User: The target is ethyl tert-butyl ether degradation protein EthD, from Helotiales: MASQEIVVTLLYPATEKFDMNYYLTSHMATVEKQFTPTGLTKWQVVKAAPDTGYSTVCHLWFKSKEAADECFASAGNIMADIPNYTDVKPVTIGGQVVGGN

The starting antibody Fv, with heavy (HC) and light (LC) chains each numbered sequentially, is: VH: EVQLQESGPSLVKPSQTLSLTCSVTGDSITFYYWSWIRKFPGNKLEYMGYILFLGMTRYHPSLKSRISITRDTSKNQYYLQLNSVTTEDTATYYCARTFDGYWGQGTSVTVSS VL: DIVLTQSPATLSVTPGDSVSLSCRASQSVDNFLHWYQQKSHESPRLLIKYATTRLSGIPSRFSGSGSGTDFTLSINSVETEDFGMYFCQQSKKFPYTFGGGTKLEIK

Advisor: All structures and binding outcomes here are computed predictions, not experimental measurements.

User: HC Tyr32 rests against target Met79 and Lys89. Can the HC Y32D candidate out-bind the starting design?

Advisor: Yes, it is predicted to, and it becomes the reference. HC Asp32 forms a salt bridge with target Lys89, which probably outweighs the lost ring contacts. HC Met56 also meets target Asp69, and the positive HC Arg97 now lies near that same lysine.

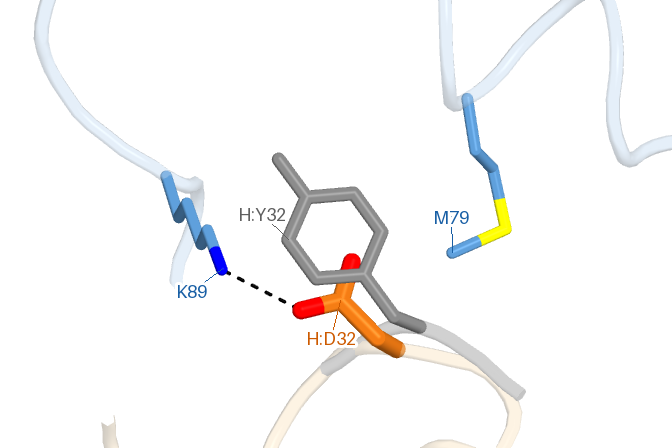
HC Y32D beside target Met79 and Lys89, with the old side chain gray, the new one orange and target residues blue. These views use one predicted model apiece and draw its polar contacts as dashes; the text goes by what most predictions agree on, which may be fewer bonds.

User: LC Thr52 and Leu55 have no consistent target contact. Is binding preserved, improved or reduced following LC T52N with L55E?

Advisor: Improved, in the prediction, so both edits join the reference. Neither new residue engages the target steadily, so the contacts explain neither the gain nor which edit supplies it.

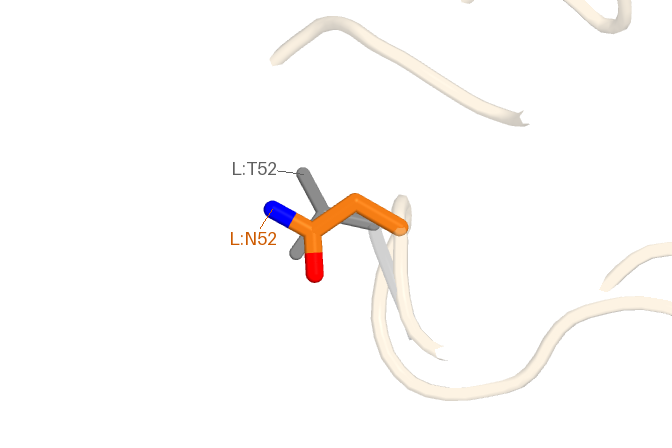
LC T52N, with no target residue near enough to draw.

User: HC Arg58 forms a salt bridge with target Glu70. Tell me what HC R58Y does to affinity.

Advisor: It lowers predicted affinity sharply. The candidate cannot be placed reliably on the target, but losing the charge pair is a plausible cause.

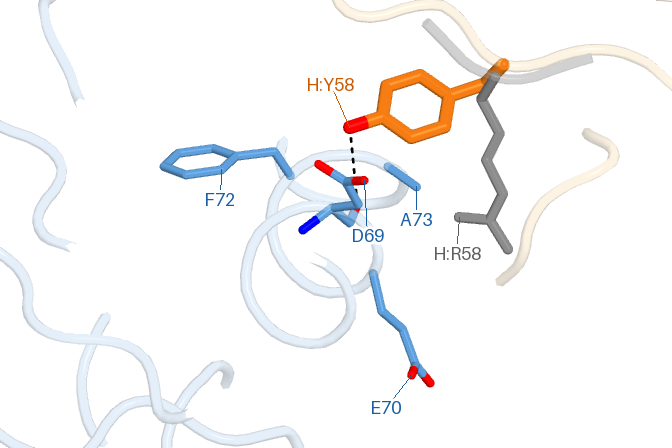
HC R58Y with target Asp69, Glu70, Phe72 and Ala73.

User: HC Met56 lies against Ala68, Asp69 and Phe72 on a target helix. Can HC M56H out-bind the reference?

Advisor: No, it is predicted to fall far short. HC His56 hydrogen-bonds to target Asp69, and HC Tyr33 adds contacts with target Ala75 and Gly76. These apparently cannot replace the flexible methionine's nonpolar fit against target Ala68 and Phe72.

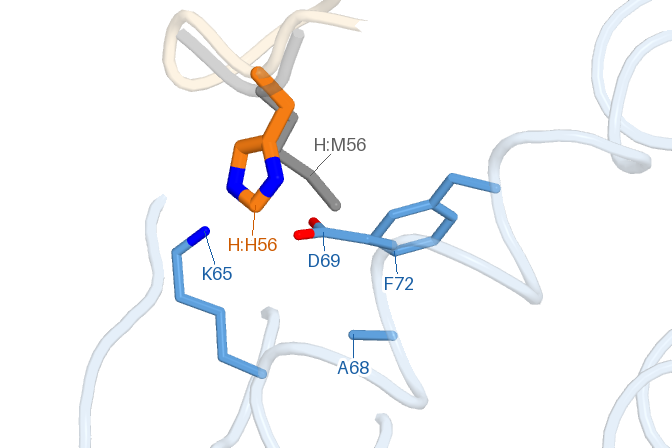
HC M56H with target Lys65, Ala68, Asp69 and Phe72.

User: HC Phe53 nestles against target Phe72, Met79 and Thr92. How does binding fare following HC F53S?

Advisor: Predicted binding is greatly reduced, and no dependable bound arrangement emerges. A small, polar serine probably leaves this largely hydrophobic patch unfilled.

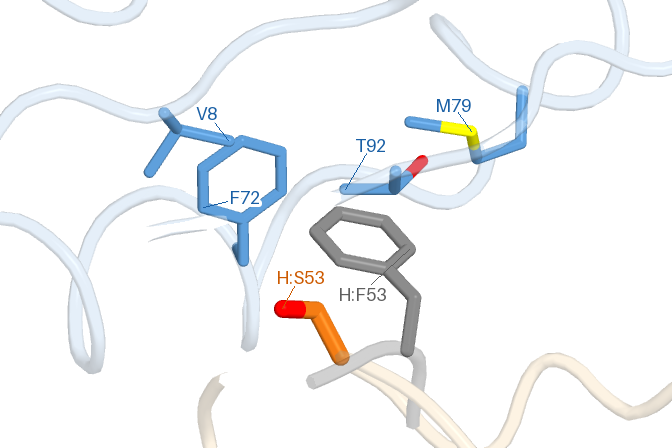
HC F53S with target Val8, Phe72, Met79 and Thr92.

User: HC Tyr50 grazes target Asp69, Phe72 and Ala73, while HC Leu52 contacts target Phe72 and Met79. What do HC Y50L and L52I together do to affinity?

Advisor: They lower computed affinity steeply. HC Leu50 has no stable contact, and HC Ile52 keeps only target Phe72. HC Arg58 trades its salt bridge for contact with target Ala73, and HC Met56 loses target Ala68. The reshaped side chains may unsettle this stretch of CDR-H2, though neither edit can be blamed alone.

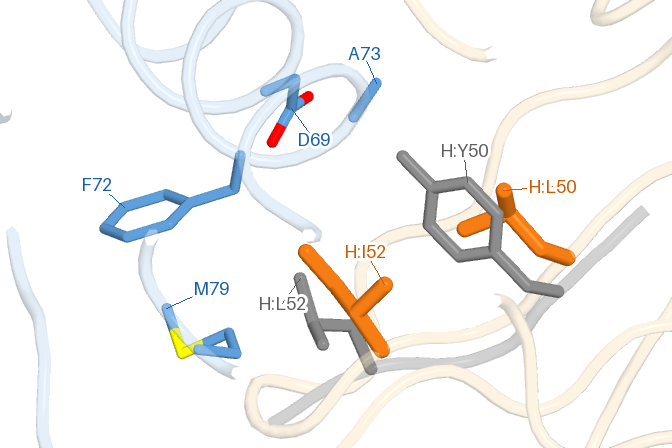
HC Y50L and L52I with target Asp69, Phe72, Ala73 and Met79.

User: HC Leu54 sits on the target's strands at Val8, Thr92, Ile93 and Gly94. Can HC L54A beat the reference?

Advisor: No, its predicted binding is far weaker. HC Ala54 only brushes target Gly94, and HC Phe31 loses target Thr92. Alanine seems too short to cover the strands, and new hydrogen bonds from HC Tyr33 and Arg58 to the target backbone do not compensate.

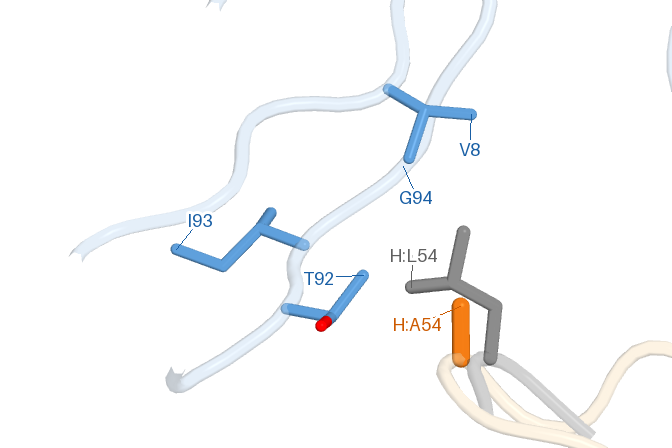
HC L54A with target Val8, Thr92, Ile93 and Gly94.

User: HC Tyr33 touches target Phe72 and Met79 and hydrogen-bonds to the former's backbone. Is binding preserved, improved or reduced following HC Y33Q?

Advisor: Much reduced, as modelled. HC Gln33 merely skims target Phe72 and Ala73. HC Phe99 gains target Ala75 and Met79, but the HC Asp32 salt bridge disappears, along with some contacts of HC Phe31 and Met56. The tyrosine ring probably helps seat its neighbours as well as covering the helix.

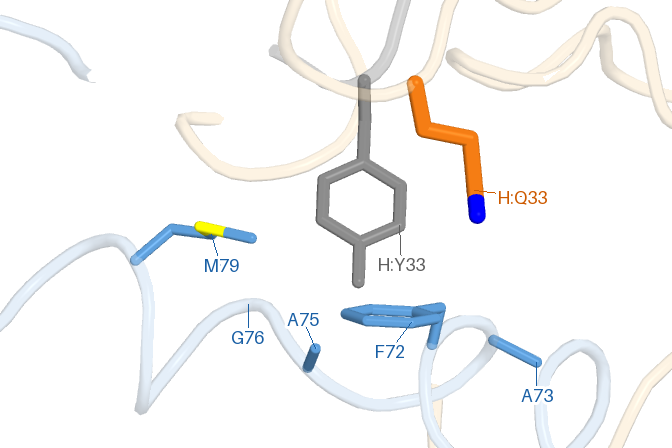
HC Y33Q with target Phe72, Ala73, Ala75, Gly76 and Met79.

User: HC Phe31 fits among target Met79, Ile82, Lys89, Pro90 and Thr92. Tell me what HC F31L does to affinity.

Advisor: It lowers expected affinity by a wide margin. The new contacts are uncertain, but leucine, although hydrophobic, may lack the reach and flat face this site suits.

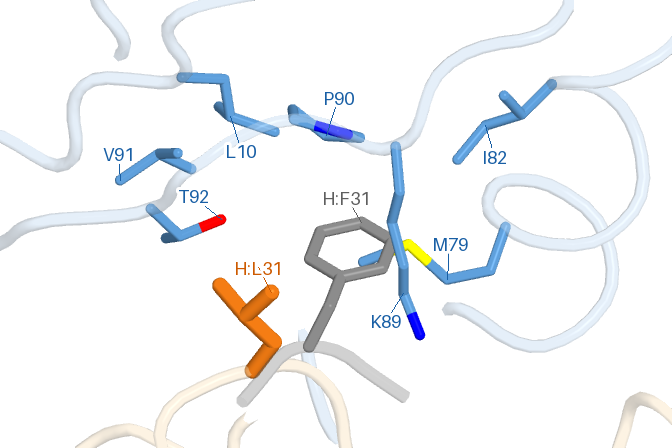
HC F31L amid target residues including Met79, Ile82 and Pro90.

User: HC Arg97 lies near target Lys89, both positively charged. Can HC R97H out-bind the reference?

Advisor: No, it falls far short in the prediction, with no trustworthy placement. Easing the repulsion might seem helpful, so the contacts do not explain this. The arginine could be supporting the antibody's own loops.

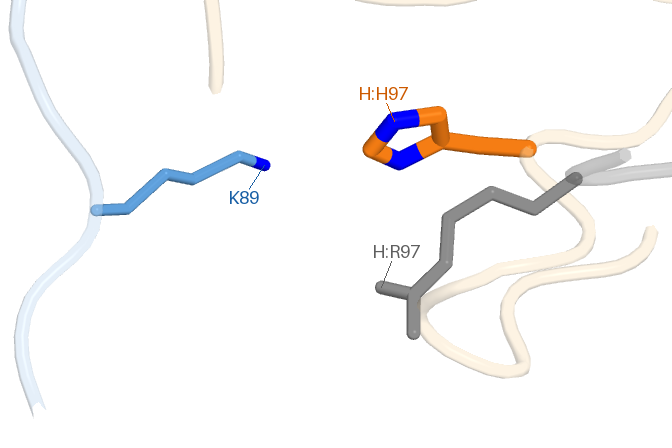
HC R97H with target Lys89.

User: HC Asp32 pairs with target Lys89. What happens to binding following HC D32G?

Advisor: It is predicted to be reduced. HC Gly32 makes no lasting target contact, which suggests the salt bridge is useful in itself.

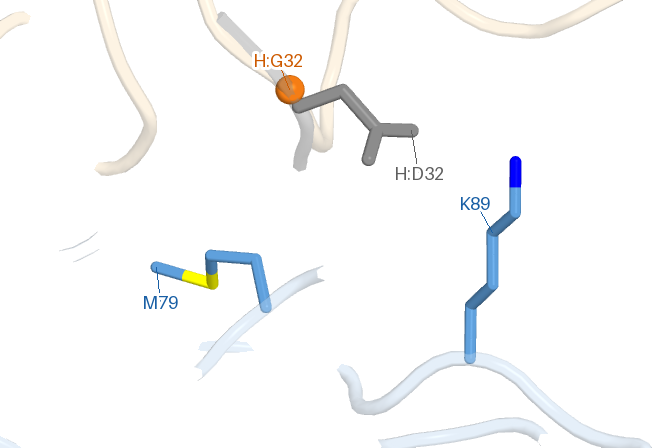
HC D32G with target Met79 and Lys89.

User: HC Asp27 also pairs with target Lys89, and LC Tyr96 hydrogen-bonds to the backbone of target Ala73. What do HC D27E and LC Y96S do to affinity?

Advisor: Together they lower predicted affinity severely and leave the binding geometry unresolved. The longer acid may misalign the charge pair, or serine may not reach the helix; the effects cannot be separated.

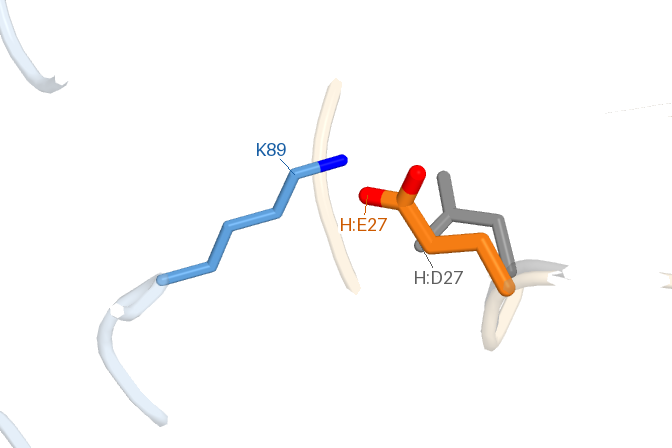
HC D27E with target Lys89, the candidate overlaid on the reference's pose.

User: HC Phe31 occupies the site around target Met79 and Pro90, and HC Met56 meets target Ala68, Asp69 and Phe72. Can HC F31M with M56H out-bind the reference?

Advisor: No, the pair is expected to bind far less well, and its position on the target is unclear. HC M56H is already costly alone, so this says little about methionine at HC 31.

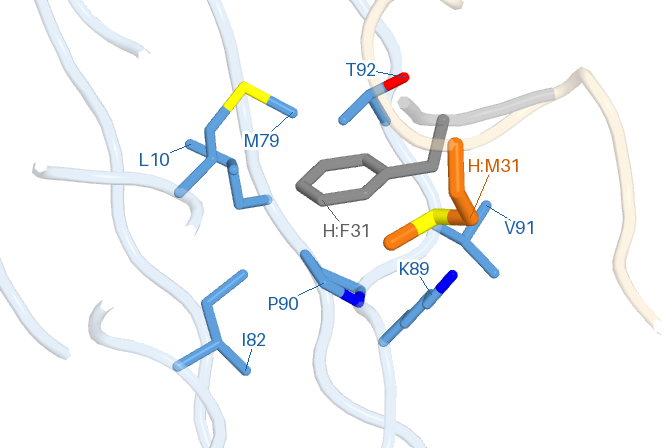
HC F31M overlaid on the reference's pose, near target residues including Met79, Ile82 and Pro90.

User: Is binding preserved, improved or reduced when HC D32W replaces the aspartate paired with target Lys89?

Advisor: Reduced, by prediction. HC Trp32 leans on target Met79 and Ala80, while HC Phe31 loses target Thr92. With tyrosine, glycine and tryptophan all trailing aspartate, charge seems to matter more here than bulk.

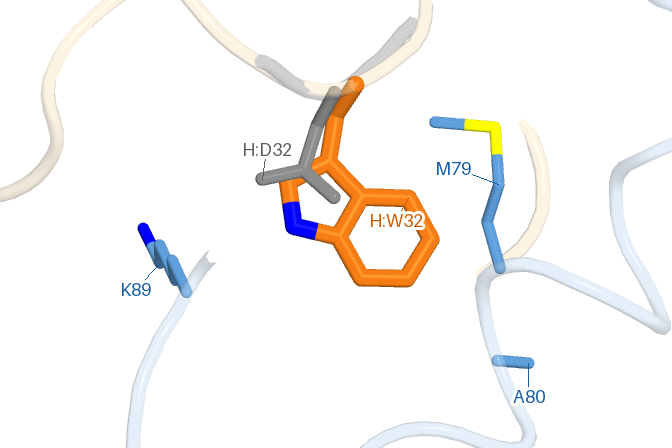
HC D32W with target Met79, Ala80 and Lys89.

User: HC F31Y adds a hydroxyl to the ring lying among target Met79, Ile82, Lys89, Pro90 and Thr92. Tell me what it does to affinity.

Advisor: It lowers modelled affinity greatly, and no convincing complex results. The hydroxyl may crowd the site or be buried without a partner. Taken with the leucine result, this suggests a close fit to phenylalanine.

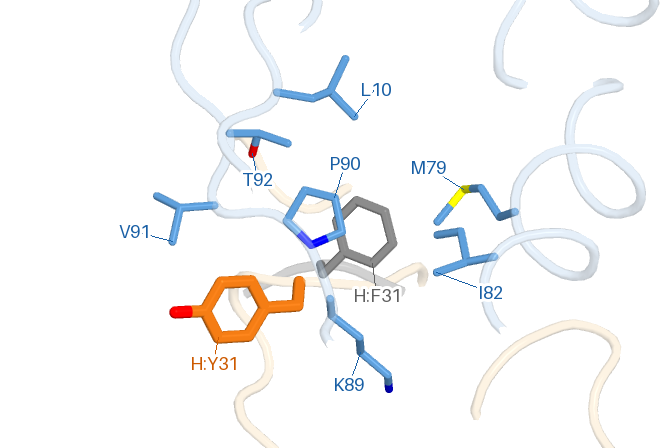
HC F31Y overlaid on the reference's pose, near target residues including Leu10, Met79, Ile82 and Pro90.

User: Can HC R58F, which replaces the arginine paired with target Glu70, out-bind the reference?

Advisor: No, predicted binding falls far short. HC Phe58 contacts target Asp69 and Ala73, and HC Tyr33 and Tyr50 gain hydrogen bonds to the target backbone, while HC Met56 loses target Ala68. Both aromatic replacements give up the salt bridge, the likely common cost.

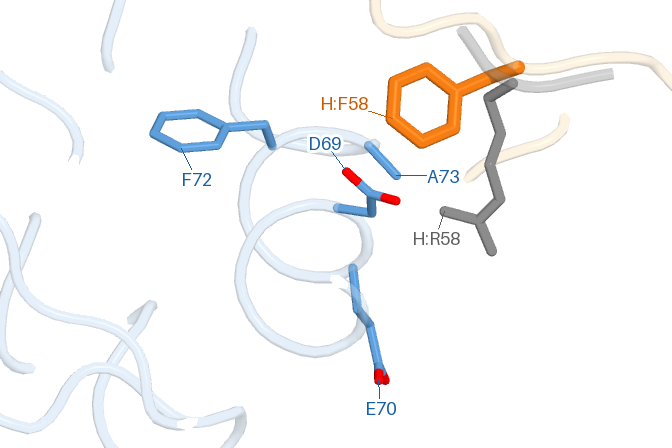
HC R58F with target Asp69, Glu70, Phe72 and Ala73.

User: HC Tyr33 engages target Phe72 and Met79. LC Tyr50 touches target Asn77 and hydrogen-bonds to the backbone there and at Gly76. How does binding fare following HC Y33W with LC Y50Q?

Advisor: It is strongly reduced in the prediction. HC Trp33 keeps the backbone bond to target Phe72 but lies against target Ala75, Gly76 and Met79. LC Gln50 still touches target Asn77 without either hydrogen bond, and HC Met56 loses target Ala68. The larger HC ring, the missing LC ring or both could be responsible.

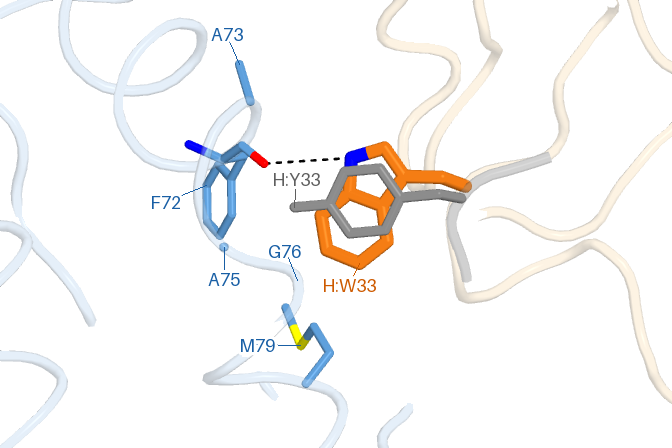
HC Y33W with target Phe72, Ala73, Ala75, Gly76 and Met79.

User: LC Y50F removes the hydroxyl from the tyrosine bonded to the backbone of target Gly76 and Asn77. Tell me what it does to affinity.

Advisor: It raises predicted affinity, and this candidate becomes the reference. LC Phe50 gives up the hydrogen bonds and settles against target Gly76, Asn77 and Ala80. The LC Lys92 backbone gains a hydrogen bond to target Ser74, though HC Phe31 loses target Thr92. A plain ring may sit more snugly on this helix, and the old hydrogen bonds may offer little over bonds to water.

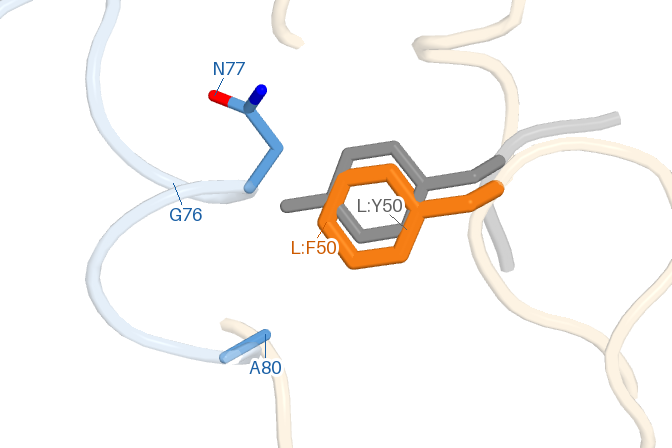
LC Y50F with target Gly76, Asn77 and Ala80.

User: Which design is best overall?

Advisor: The one carrying HC Y32D and LC T52N, L55E and Y50F. It is predicted to bind far better than the start, with a confidently modelled interface: VH: EVQLQESGPSLVKPSQTLSLTCSVTGDSITFDYWSWIRKFPGNKLEYMGYILFLGMTRYHPSLKSRISITRDTSKNQYYLQLNSVTTEDTATYYCARTFDGYWGQGTSVTVSS VL: DIVLTQSPATLSVTPGDSVSLSCRASQSVDNFLHWYQQKSHESPRLLIKFANTRESGIPSRFSGSGSGTDFTLSINSVETEDFGMYFCQQSKKFPYTFGGGTKLEIK

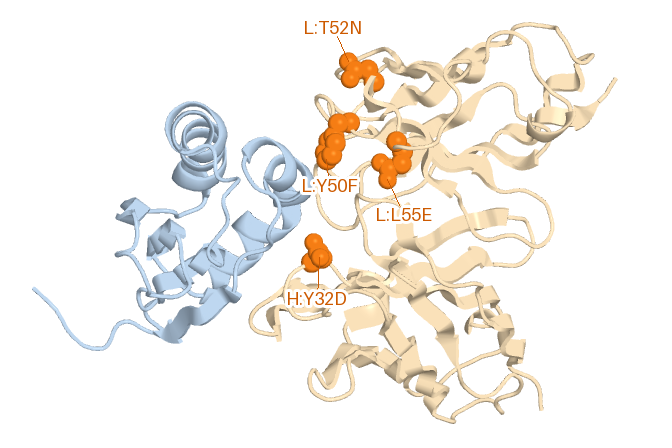
The final complex, with the target pale blue, the binder pale orange and side chains that differ from the start as orange spheres.

User: What does this target want from a binder?

Advisor: The predictions favor a hydrophobic centre around target Phe72 and Met79, covered by HC Phe31, Tyr33 and Phe53. Beside them, HC Leu54 needs enough length to reach the strands, and HC Met56 offers a flexible, nonpolar surface to the helix. Complementary charges flank this centre: HC Asp27 and Asp32 for target Lys89, and HC Arg58 for target Glu70. At LC 50, phenylalanine is preferred to tyrosine. LC Asn52 and Glu55 are favored as a pair, as is keeping HC Arg97, for reasons the contacts leave open.

The predictions disfavor shrinking the central side chains, making them more polar, or exchanging salt bridges for aromatic rings. Extra hydrogen bonds do not appear to repay the loss of a good nonpolar fit.